The starting design is a nanobody directed at a YdhG-like domain-containing protein from Dyadobacter.

Target sequence: MRDIDRYFMEKPEPARSCLVALRHLILSFDPQIREDWQYKMPFYKLGPKRLCYLWTEKKAGTPYLGIVDGYLLDHPLLLAEKRSRMKILLINPAEDLPLETIHEILEKARANLRIQ

Starting design: DVQLVESGGGLVQPGGSLRLSCAASGRTSRTLPTGWFRQAPGKEREFVVAINVFGRTKDAVSLEGRFTISRDNAKNTVYLQINSLRPEDTAVYYCASGPYLMSEGGVRPESVDYWGQGTLVTVSS

Predicted complex (target, then binder):
Amino acid sequence: MRDIDRYFMEKPEPARSCLVALRHLILSFDPQIREDWQYKMPFYKLGPKRLCYLWTEKKAGTPYLGIVDGYLLDHPLLLAEKRSRMKILLINPAEDLPLETIHEILEKARANLRIQ
Amino acid sequence: DVQLVESGGGLVQPGGSLRLSCAASGRTSRTLPTGWFRQAPGKEREFVVAINVFGRTKDAVSLEGRFTISRDNAKNTVYLQINSLRPEDTAVYYCASGPYLMSEGGVRPESVDYWGQGTLVTVSS
């Protein structure tokens, strides 16, 4: 079993289903997205550039979508907290995914990668 | 786990139309690309069309625009409208789902994660 598959399979519910749903959503967003296992986390890349990643909060285990170059994005639901580069979107694992919000954030993040 | 249930197959005359449905269940199915393959008698299963949750579609080049896919996210159901039916469209149509259905390049049956049982479409000659 690949380490990335183990990462998803070892999460308790409801976080496991939430993270798997997010994984599917990201992979379907752009036909050129590649999934990679970096820093013991799932990363999603367009060519050599990292778009986003999936992780969980340390304290509560809340799933989140991380935007690698989050500092280039302003969105009400994207949080920097103590991060200098990355921003995160916290996802409530007990609710349906906020598809429009995720789509908007991914579109903006991809657009920023294309300018660079 | 993801389950896919097709409906809407049947016998139709040439030039007619048919609408297939694929109802998906399972929590992780709600964000998966979903689409259709078909298998004519004596042939391999071939990709027809797919749609992701954002509404983006991917078609097989040979379909000449006669196949239209749509998605109702609230019902977690995908529809395939087949117009101007021809005898060569006779096949078992399979709902298919998986994260790589929208990937660039050809989509092979081996890369599909979930299959329905299939629904038969017969176009009379």

All structures and binding outcomes here are computed predictions, not laboratory measurements. Residues are numbered sequentially along each chain, not by an antibody scheme.

The binder sits mainly along one target helix. In CDR1, R27, T28, T31, L32 and P33 cover the stretch from target S17 to S28. In CDR2, F54 rests against target L25, F29 and H103, while N52 and R56 hydrogen-bond to the target backbone. CDR3 adds P99 against target H24 and Y100 against target L27. Each variant is made from, and compared with, the best design so far, called the working design.

## Variant 1: R56N+Y100V

The affinity of R56N+Y100V is estimated to be lower than that of the starting design, which is kept. N56 only grazes target F29, whose backbone R56 hydrogen-bonded, and V100 loses the tyrosine's contact with target L27. The shorter side chains probably give up more than is gained by removing a positive charge near target R110.

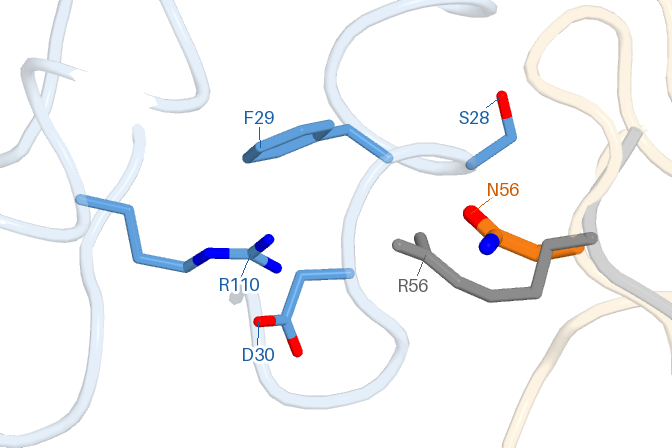
R56N beside target S28, F29, D30 and R110, with the old side chain gray, the new one orange and target residues blue. Dashes in these pictures mark polar contacts in a single prediction; the text counts only contacts that most of the models share.

## Variant 2: R27I+T31I

Taken together, R27I+T31I appears to disfavor predicted binding strongly, and the pair is discarded. Binder R27 lay against target S17 and hydrogen-bonded to the P93 backbone, while binder T31 touched target A21 and L25 and bonded to the A21 backbone. Isoleucine side chains cannot form hydrogen bonds, which may matter, but the variant cannot be placed reliably on the target.

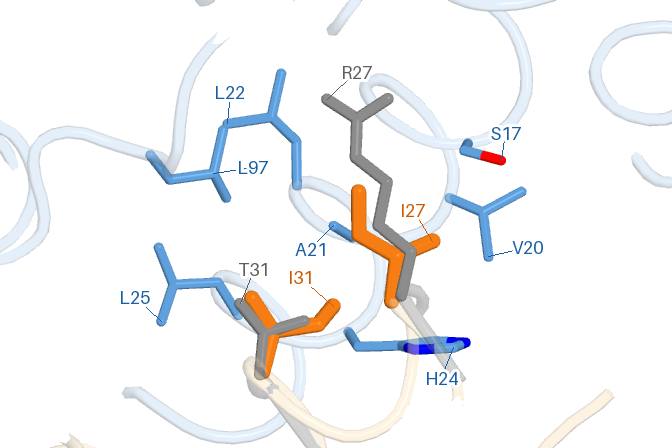
R27I+T31I laid onto the earlier design's pose, with target S17, A21, H24, L25 and L97.

## Variant 3: P99L

In silico, the affinity of P99L is on par with the working design, so proline stays. Leucine keeps the contact with target H24 and also reaches L27. Elsewhere, binder T31 gains a hydrogen bond to target H24 and F54 meets target S28, but P33 leaves target S28 and Y100 leaves target L27. Gains and losses seem to cancel.

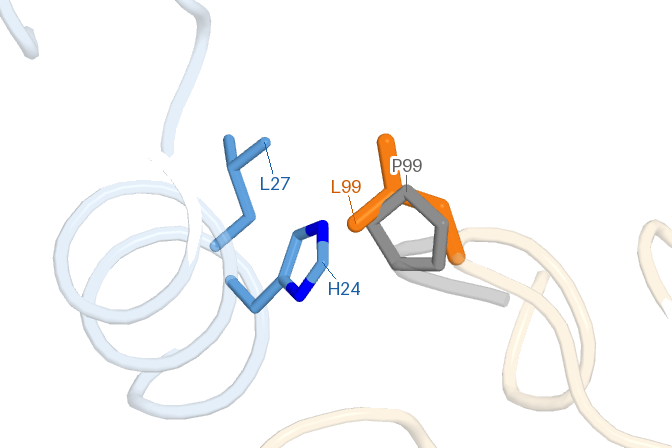
P99L with target H24 and L27.

## Variant 4: R27D+T28I

Predicted affinity for R27D+T28I is essentially unaltered, and neither edit is kept. D27 loses the arginine's contacts with target S17 and P93. I28 leans on target H24, replacing the threonine's V20 contact and backbone hydrogen bond to H24. Binder T31 also loses its bond to target A21, while M102 reaches target S28. The original contacts of binder positions 27 and 28 thus look replaceable.

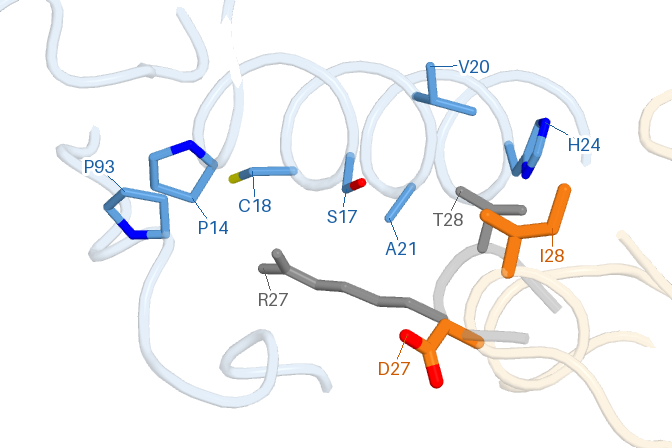
R27D+T28I with target S17, V20, H24, P93 and their neighbors.

## Variant 5: R27G+F54L

For R27G+F54L, predicted binding is sharply down, and the working design stands. No dependable pose emerges. Glycine removes the side chain near target S17 and P93, and leucine replaces the ring lying on target L25, F29 and H103. Since variant 4 tolerates losing R27, suspicion falls on F54L, although glycine could also loosen CDR1.

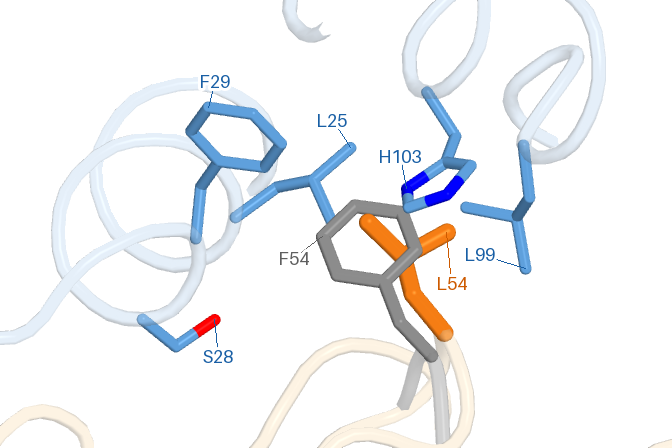
F54L with target L25, S28, F29, L99 and H103.

## Variant 6: T28F

T28F is predicted to bind better than the working design and is carried forward. Threonine contacted target V20 and H24, whereas phenylalanine settles among target S17, C18, A21 and L97. The large ring probably covers this mostly nonpolar patch between helix and loop in a way that threonine, or the isoleucine of variant 4, cannot. The interface also shifts: binder F54 gains target S28 and R56 gains target P31, while R27 leaves target S17 and T31 leaves target A21.

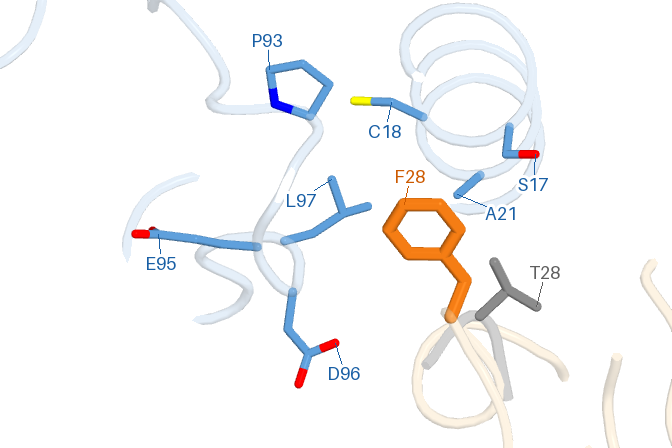
T28F, with the old binder laid onto the new pose, among target S17, C18, A21, P93 and L97.

## Variant 7: T31Q+P99L

The affinity of T31Q+P99L is estimated to be far lower than that of the working design, and both edits are dropped. Binder T31 rested on target L97 and P99 on target H24, but the variant's placement is uncertain. P99L alone was neutral in the starting design, so the likelier cause is glutamine, perhaps too long and polar for this spot.

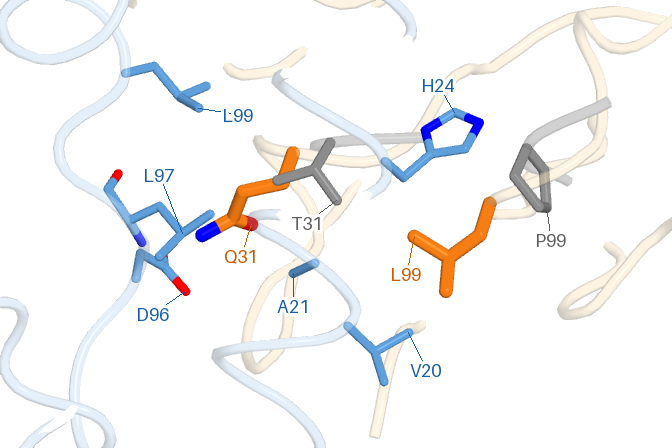
T31Q+P99L with target V20, A21, H24, D96, L97 and L99.

## Variant 8: F28Y+S103P

As a pair, F28Y+S103P appears to favor modelled binding, and both edits join the working design. Y28 touches the same target residues as phenylalanine, and binder position 103 makes no lasting target contact before or after. The visible gain is binder R30 against target L99. Proline might stiffen CDR3, or the tyrosine hydroxyl might suit the edge of the patch, but neither edit can be credited separately.

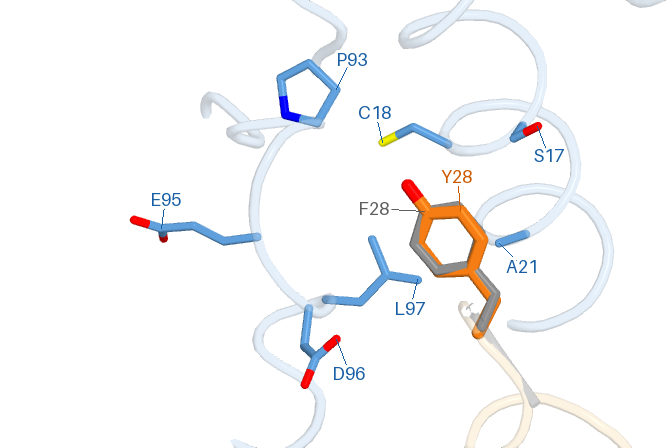
F28Y with target S17, C18, A21, P93, E95, D96 and L97.

## Variant 9: F54H

In silico, the affinity of F54H declines steeply relative to the working design, so phenylalanine stays. Its ring lay against target L25, S28, F29 and H103, and with histidine no trustworthy pose is found. A smaller, more polar ring seems a poor match for this largely hydrophobic surface.

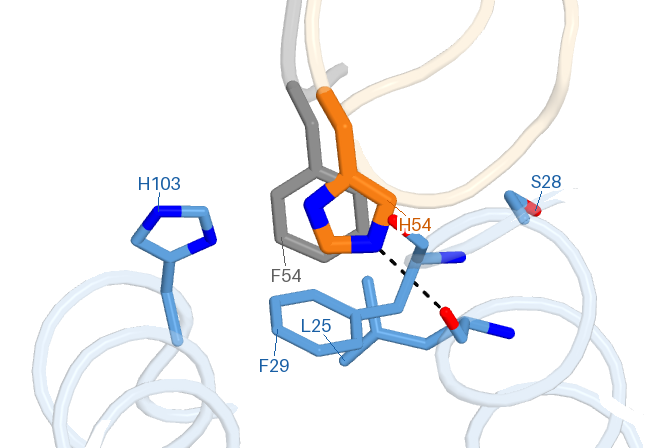
F54H with target L25, S28, F29 and H103.

## Variant 10: T31S

Predicted affinity for T31S is compromised, and threonine is retained. Where T31 sat against target L97, serine only brushes target A21, L25, L97 and L99. Serine keeps the hydroxyl but lacks the methyl group, which suggests that the methyl fills a small nonpolar space.

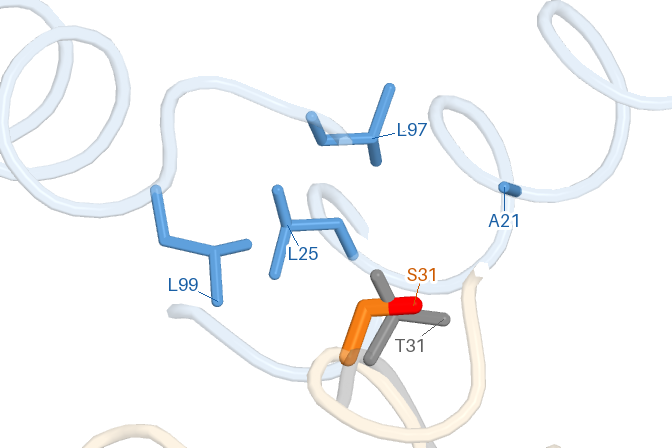
T31S with target A21, L25, L97 and L99.

## Variant 11: R30T+N52D

For R30T+N52D, computed binding is far down, and the pair is rejected. Binder R30 lay on target L99 and N52 hydrogen-bonded to the backbone of target S28, but the variant has no reliable placement. Threonine may fall short of the leucine, or aspartate may fail to keep the bond; this variant cannot separate the two.

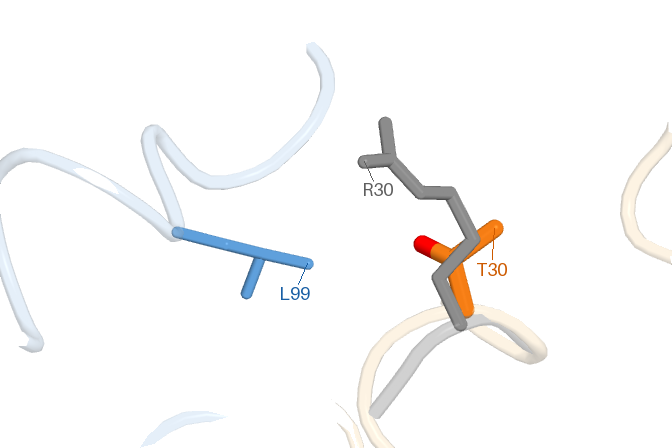
R30T with target L99.

## Variant 12: R30I+Y100R

R30I+Y100R is predicted to be a far better binder and becomes the working design. I30 keeps the contact with target L99, plausibly suiting a leucine better than flexible, charged arginine does. R100 holds no steady contact, where tyrosine had been skimming target H24. Elsewhere, binder R27 forms a salt bridge with target D96, L32 meets target H24, and T31 moves from target L97 to A21. The contacts point toward a better-seated CDR1, though either edit could contribute.

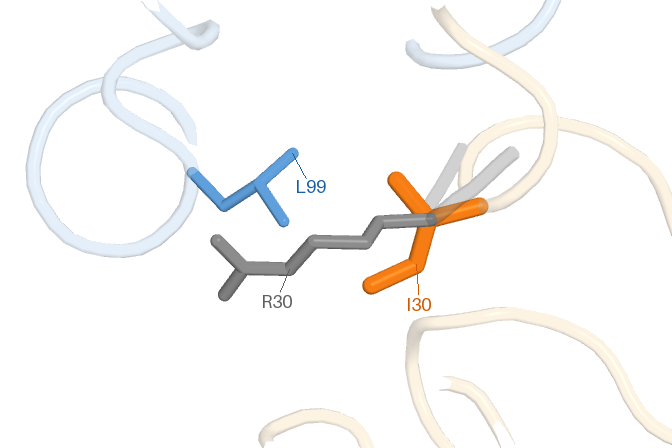
R30I with target L99.

## Variant 13: Y28T+T34I

The affinity of Y28T+T34I is estimated to be much lower than that of the working design, which is kept. T28 touches target S17 and V20, giving up C18, A21 and L97. Binder R27 returns to target S17, and T31 regains its bond to target A21 and touches H24, but the salt bridge to target D96 and the contact with target L99 disappear. Binder position 34 has no steady target contact either way, so losing the ring is the likelier cause, although T34I could act indirectly.

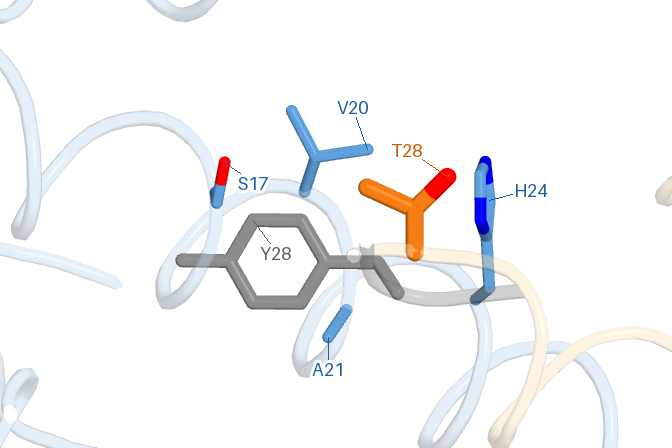
Y28T, with the old binder laid onto the new pose, beside target S17, V20, A21 and H24.

## Variant 14: T31N+R56E

In combination, T31N+R56E appears to disfavor predicted binding heavily and is not adopted. Binder T31 contacted target A21 and R56 contacted target P31; the new pose is too uncertain to read. An amide may fit poorly in the nonpolar surroundings of binder position 31, and glutamate reverses the charge at 56, so either could be responsible.

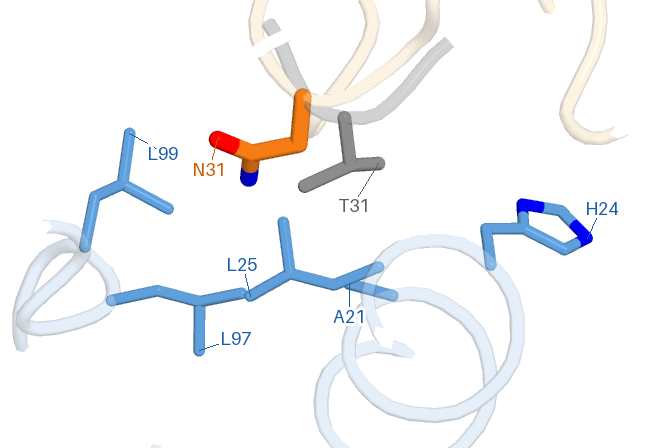
T31N with target A21, H24, L25, L97 and L99.

## Variant 15: N52D

In silico, the affinity of N52D falls far below that of the working design, and asparagine stays. N52 touched target S28 and hydrogen-bonded to its backbone, whereas D52 makes no stable contact. Binder R56 leaves target P31 and bonds to the backbone of target S28 and F29, apparently without compensating. Aspartate lacks the amide's hydrogen-bond donor, and its charge probably sits badly near the carbonyls at the helix end. This edit may also account for variant 11.

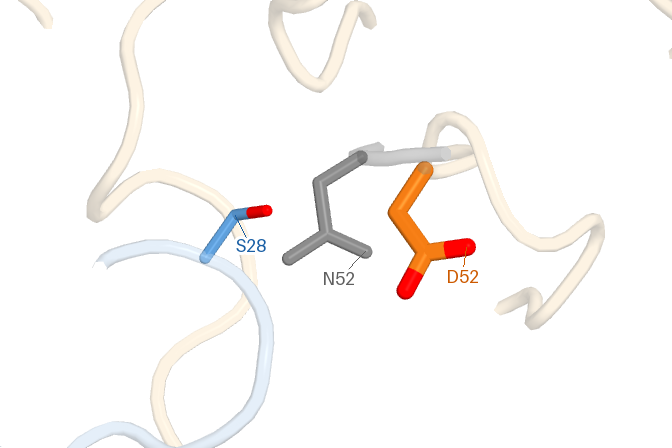
N52D with target S28.

## The final design and what the target favors

The best design overall is variant 12, which carries T28Y+R30I+Y100R+S103P relative to the start. It is predicted to bind far better than the starting design, and its interface is modelled with confidence.

Final design: DVQLVESGGGLVQPGGSLRLSCAASGRYSITLPTGWFRQAPGKEREFVVAINVFGRTKDAVSLEGRFTISRDNAKNTVYLQINSLRPEDTAVYYCASGPRLMPEGGVRPESVDYWGQGTLVTVSS

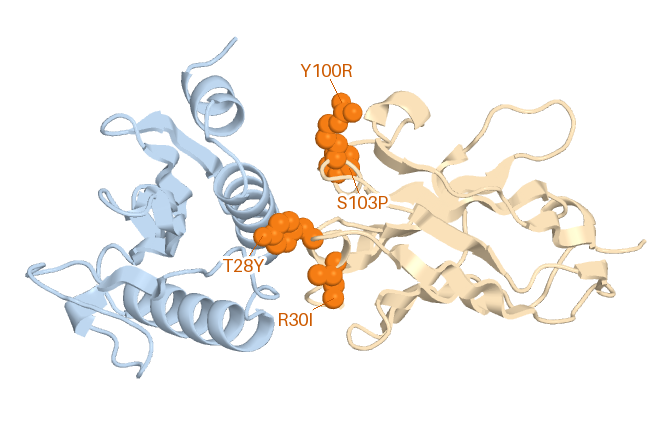
The whole final complex, with the target pale blue, the binder pale orange and the side chains that differ from the start as orange spheres.

The predictions favor an interface carried by CDR1 and CDR2, with an aromatic ring near each end of the target helix. Tyrosine or phenylalanine at binder position 28 covers target S17, C18, A21 and L97, and phenylalanine at 54 covers target L25, S28, F29 and H103. Alongside these, they favor a compact threonine at 31 and a neutral hydrogen-bond donor, asparagine, at 52 facing the backbone of target S28.

Support comes from binder I30 on target L99, R56 on target P31, and L32 and P99 on target H24. Binder R27, replaceable in the starting design, now pairs with target D96 and bonds to the backbone of P93 and E95. Binder R100 and P103 make no steady target contact and arrived with other edits, so their own value is unknown.

The predictions most clearly disfavor histidine at binder position 54, aspartate at 52 and serine at 31. On the weaker evidence of paired edits, they also argue against larger side chains at 31, leucine at 54, replacing R56 and removing the ring at 28.